Biochemist: This site on HupE, a hydrogenase accessory protein from Gammaproteobacteria, mixes greasy side chains with acidic ones. How does a minibinder cover the former without stranding the latter away from water?

The target: MSTGLSQIGVRVVDAKTGNVPLLLTEIRHAVERLLDSGETHVIDLLALPLAPGEDKRIEQALGRGEASARVDALGPSEFQETAFAGVWLVTHFNAAGEIVGRFVEIAPVPEILQAPEADIRDGLRRLADALSGVNDAQ

The starting binder: GLKLSYDKKDLIVEIEDDNGSEFEFDYDTGKLEQKDKKSDKEYSEDDYQNFTYYAIYYALAHR

Computed backbone of the complex, before any changes:
């Protein structure tokens, strides 16, 4: 009498719910807070333990809206409105073209697209200098 | 609030919070690390996400 192999009835604890449903749930709560109080929120996508292909599934779930922007600085920074108003996909690259920051930002407009007052004041000084140069050339 | 400073030469943002804890963000690698712990405060995932976001913001604003 042989003891046959008993099939171990292992229920696979599957992470099929993955990060996408969790991310969308957090975004929904953040959008609710944005509407209720004007509170903004940021989710760091690089901090998530993403399985292969989840980054593309996240992009697909978020979709694309009409607005985009690009800031060329230490490397390109790209801002893409998703299919959901107030929900933005933000990607920062270094000079070598590697991603160093990737976020979902919940706000009417991503904060970095707004010129800081200090930059505006510096621009005013440069504008004044440019006007002086033009006037001196008259 | 946070105290930030940016070293343009090394592309490093230093961050100090109200508890005196210190963090460092390296724009070349995208890594945020706690460098000094001067309190018992434990930092949440939301705290680290915000530190990283504002470090990048600060570097770009002061480039």
């Amino acid at each position: 009498m042989s003891t046959g192999l008993s099939q171990i009835g292992v229920r696979v604890v599957d992470a099929k719910t993955g990060n996408v449903p969790l991310l969308l749930t957090e975004i929904r709560h953040a959008v609710e807070r944005l509407l209720d109080s004007g509170e903004t929120h940021v989710i760091d996508l690089l901090a998530l333990p993403l399985a292969p292909g989840e980054d593309k599934r996240i992009e697909q779930a978020l979709g694309r809206g009409e607005a985009s922007a690009r800031v060329d600085a230490l490397g390109p920074s790209e801002f893409q409105e998703t299919a959901f108003a107030g929900v933005w996909l933000v990607t920062h690259f270094n000079a070598a073209g590697e991603i160093v920051g990737r976020f979902v930002e919940i706000a009417p407009v991503p904060e970095i697209l707004q010129a800081p007052e200090a930059d505006i004041r510096d621009g005013l000084r440069r504008l004044a200098d440019a006007l002086s140069g033009v006037n001196d050339a008259q | 609030g946070l105290k930030l400073s940016y070293d343009k030469k090394d592309l490093i943002v230093e961050i100090e919070d109200d508890n005196g804890s210190e963090f460092e963000f390296d724009y070349d690698t995208g890594k945020l690390e706690q460098k000094d712990k001067k309190s018992d405060k434990e930092y949440s995932e939301d705290d680290y996400q915000n530190f990283t976001y504002y470090a990048i913001y600060y570097a770009l604003a002061h480039r």

Structural biologist: It approaches mainly with a helix and a loop. All structures and outcomes here are model predictions, untested by experiment. Each variant is compared with the template, the best design so far.

Biochemist: Is complex formation favoured by A to K at position 59, in the binder's helix?

Structural biologist: Disfavoured, the model predicts. A59 only grazes target L74, and with lysine no reliable complex emerges. A long, charged side chain may be unwelcome beside that leucine.

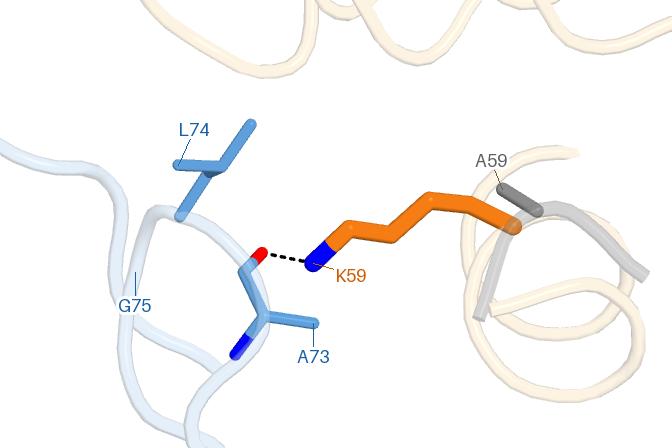
A to K at position 59 near target A73 and L74, with the old side chain gray, the new orange and target residues blue. Each close-up shows one of several predicted models, with close polar atoms joined by dashes; the discussion ignores those that don't recur across predictions.

Biochemist: Is I to R at position 56 neutral for binding?

Structural biologist: No, it's predicted to be detrimental. The helix's I56 rests on target H92 and F103, while arginine leaves the binder's placement uncertain. Burying a charge against those rings is probably costly.

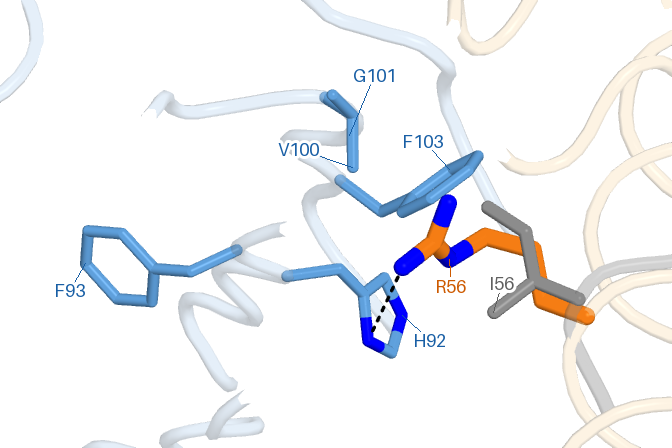
I to R at position 56, with target H92 and F103.

Biochemist: Do Y to N at position 57 and L to R at position 60 together improve or spoil binding?

Structural biologist: They're expected to spoil it. Y57 lies against target E111 and I112, and L60 against L74 and I112. The variant has no dependable docking. Both changes strip hydrophobic surface from the helix, so either could be responsible.

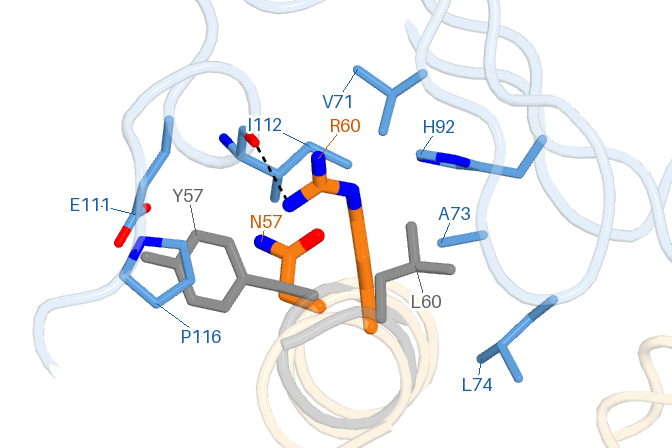
Y to N at position 57 and L to R at position 60, with target L74, E111 and I112.

Biochemist: Does Y to I at position 27, in a loop, favour the complex?

Structural biologist: It disfavours it in the model. Y27 covers target L74, N94 and V100, whereas isoleucine yields no trustworthy arrangement. Hydrophobicity alone apparently can't replace the ring's shape and reach.

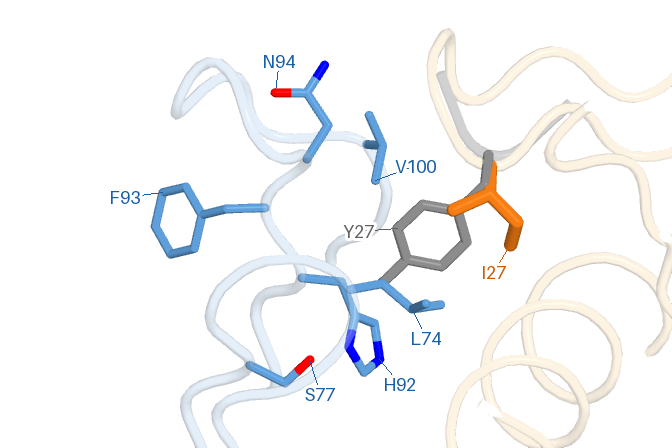
Y to I at position 27, with target L74, N94 and V100.

Biochemist: Is Q to A at position 49 a neutral change?

Structural biologist: No, it's predicted to be beneficial, and A49 enters the template. The helix's Q49 leans on target I43 and D44, hydrogen-bonding to the D44 backbone. Alanine merely brushes target D44 and F103. Lost contacts don't explain a gain, though alanine's preference for helices might.

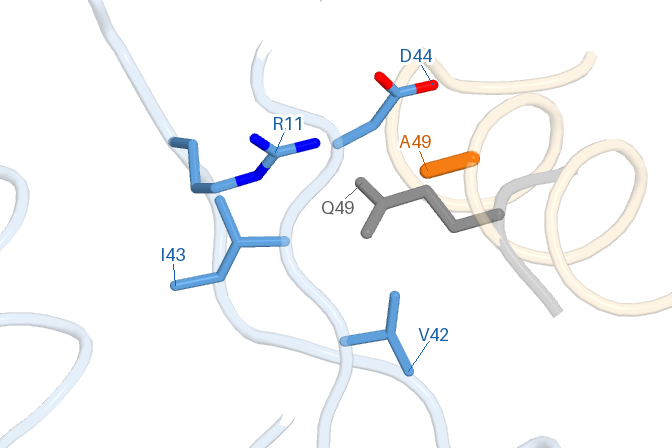
Q to A at position 49, with target I43 and D44.

Biochemist: Do Y to W at position 27 and Y to F at position 53 help or harm?

Structural biologist: They harm predicted binding. Y27 normally fills its loop site, while the helix's Y53 sits on target V42, F103 and E105 and hydrogen-bonds to E105. Now the model can't settle on a complex. Tryptophan's bulk and phenylalanine's missing hydroxyl are both suspects.

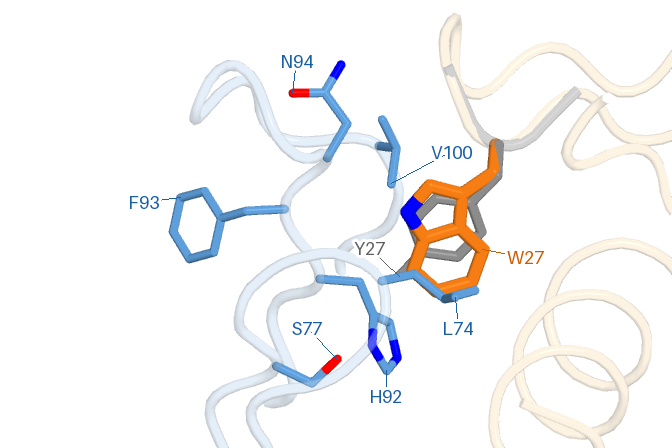
Y to W at position 27, with target L74, N94 and V100.

Biochemist: Is the complex favoured by Y to T at position 27?

Structural biologist: Disfavoured, by prediction. Threonine retains target L74 but gives up N94 and V100, and binder R63 also loses L74. It seems too short to span the site.

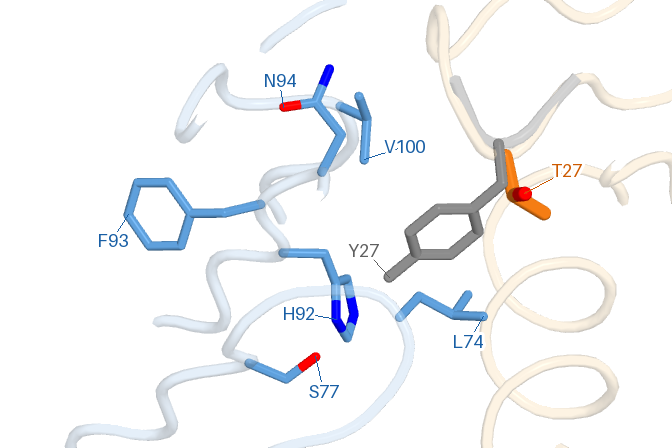
Y to T at position 27, with target L74, N94 and V100.

Biochemist: Is K to R at position 37 neutral?

Structural biologist: No, computed binding improves, so R37 is carried forward. Neither loop residue touches the target consistently. Binder Y53 gains a hydrogen bond to the backbone of target E111, but how this change would cause that is unclear.

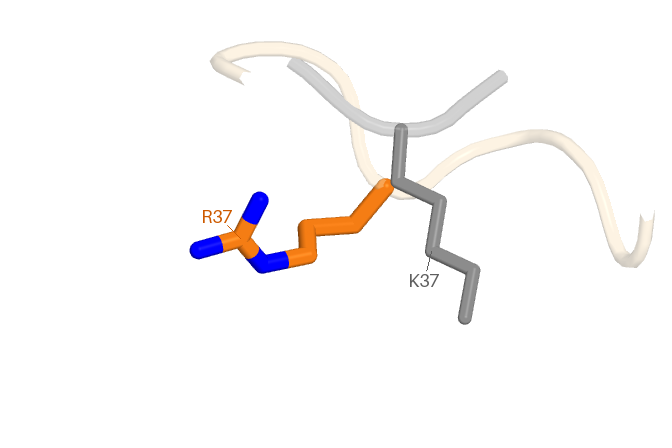
K to R at position 37, with no target residue close enough to draw.

Biochemist: Does Y to R at position 53 improve or spoil binding?

Structural biologist: It's expected to spoil it badly. Y53 packs against target V42 and F103 and hydrogen-bonds to E105 and the E111 backbone. Arginine gives no credible complex. Despite the nearby acids, a flexible cation seems a poor substitute for a ring.

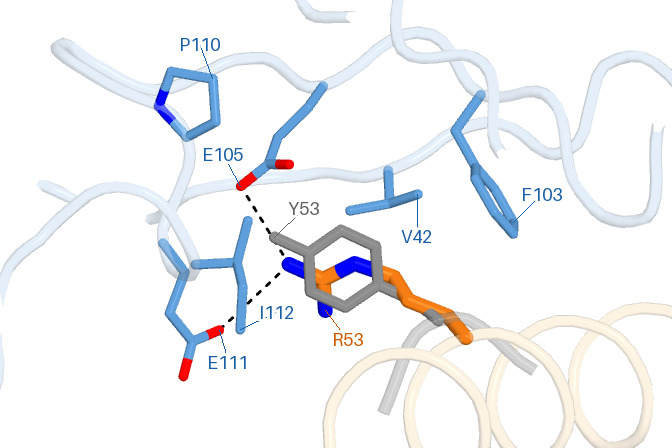
Y to R at position 53, with target V42, F103, E105 and E111.

Biochemist: Does I to V at position 56 favour complex formation?

Structural biologist: No, the prediction disfavours it. Valine keeps target H92 but loses F103, and binder Y27 slips off target N94. Together with the arginine result, that suggests this spot needs both nonpolar character and sufficient length.

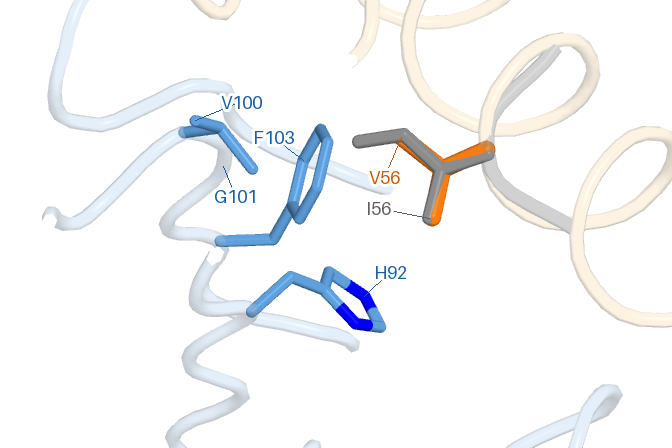
I to V at position 56, with target H92 and F103.

Biochemist: Is T to K at position 52 neutral for binding?

Structural biologist: No, it's modelled as beneficial, and K52 joins the template. Threonine, on the helix, simply contacts target F103. Lysine preserves that, adding a salt bridge with target D44 and a hydrogen bond to the V100 backbone. Its hydrocarbon stem can lie on the ring while its charge finds partners, which plausibly explains the gain.

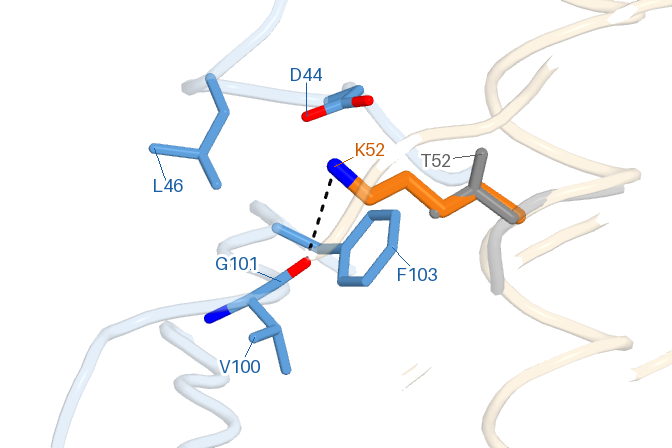
T to K at position 52, with target D44, V100 and F103.

Biochemist: Does L to F at position 60 help or harm?

Structural biologist: It's predicted to harm binding. Leucine touches target L74 and I112; phenylalanine keeps I112 but trades L74 for V71, A73 and S77. Broader contact needn't mean better fit, and the ring may be too bulky.

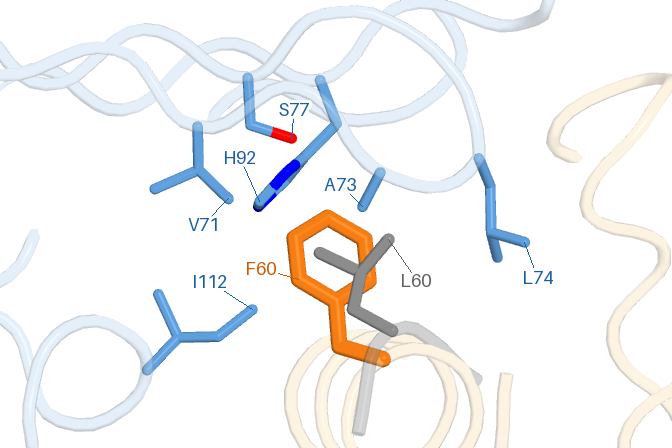
L to F at position 60, with target V71, A73, L74, S77 and I112.

Biochemist: Is the complex favoured by Y to F at position 27 with Y to H at position 57?

Structural biologist: Disfavoured, computationally. F27 keeps tyrosine's target partners, L74, N94 and V100, and H57 still meets target I112. However, binder Y53 loses its bond to the target's E111 backbone. Neither change can be blamed individually.

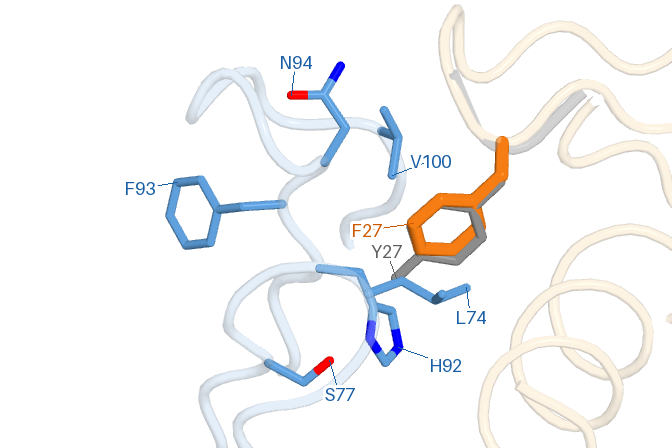
Y to F at position 27, with target L74, N94 and V100.

Biochemist: Are L to I at position 60 and R to H at position 63 jointly neutral?

Structural biologist: No, they're predicted to be beneficial, and both are kept. Position 60 shifts from target L74 and I112 to A73. At the binder's tip, arginine touches target A73 and L74, histidine just L74. These contacts don't explain the improvement, and the credit can't be divided.

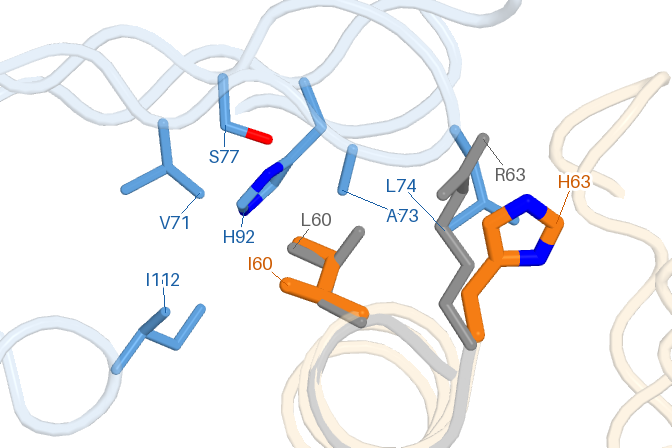
L to I at position 60 and R to H at position 63, with target A73, L74 and I112.

Biochemist: Does Y to H at position 53 improve or spoil binding?

Structural biologist: Seemingly neither, in the model, so the template keeps tyrosine. Histidine stays on target V42 and F103 but drops the hydrogen bonds to E105 and E111, and binder Y54 loses E111 too. Meanwhile binder Y6 gains target L74, and binder Y57 gains target F79 and H92. New packing may offset the lost bonds.

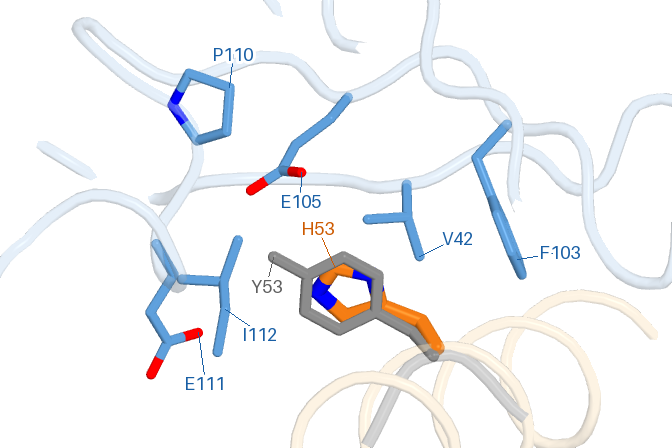
Y to H at position 53, with target V42, F103, E105 and E111.

Biochemist: Is complex formation favoured by Y to N at position 27 with Y to F at position 57?

Structural biologist: It's predicted to be disfavoured. Of tyrosine's target partners, N27 holds only L74. F57 keeps target I112 and exchanges E111 for F79 and V90. Binder I60 gains target H92, but K52 loses its bond to the target's V100 backbone. The shortened position 27 recalls threonine, though either change could be at fault.

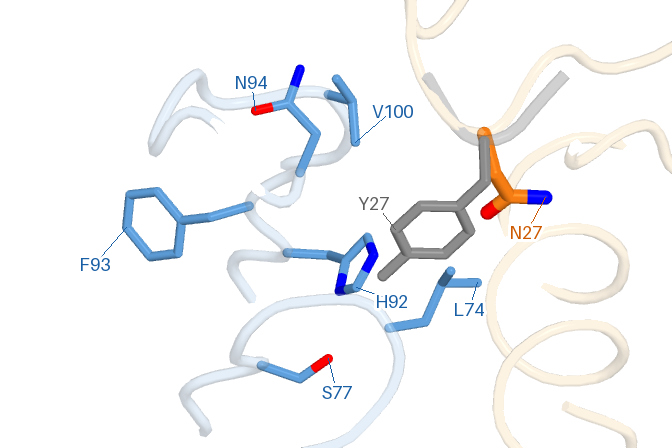
Y to N at position 27, with target L74, N94 and V100.

Biochemist: Which design comes out best overall?

Structural biologist: The one carrying R37, A49, K52, I60 and H63. It's predicted to bind far better than the start, with a confidently modelled interface.

Its sequence: GLKLSYDKKDLIVEIEDDNGSEFEFDYDTGKLEQKDRKSDKEYSEDDYANFKYYAIYYAIAHH

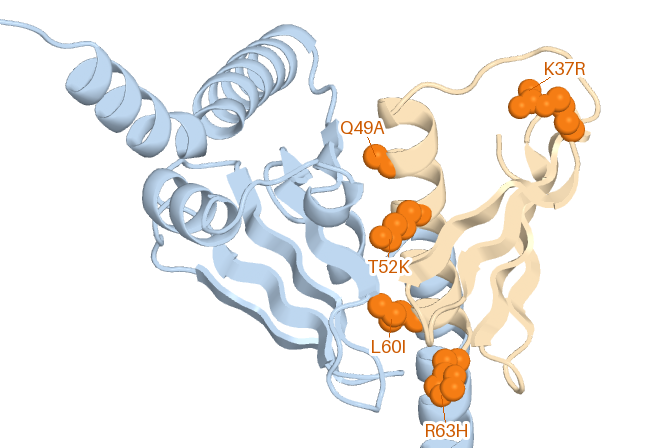
The final complex, with the target pale blue, the binder pale orange and side chains that differ from the start as orange spheres.

Biochemist: So what does this target want from a binder?

Structural biologist: The predictions favour rings and well-fitted nonpolar side chains, with charge where it has a partner. In the binder's loop, that means Y27 across target L74, N94 and V100. On the helix, it means I56 against target H92 and F103, and a ring at 53, tyrosine or histidine, over target V42 and F103. K52 pairs with target D44, while Y54 and Y57 meet target E111, with Y57 also covering I112.

They also favour alanine at 49 and 59, I60 together with H63, and, for unclear reasons, R37. They argue against arginine at 53 or 56, lysine at 59, smaller non-aromatic residues at 27, valine at 56 and phenylalanine at 60.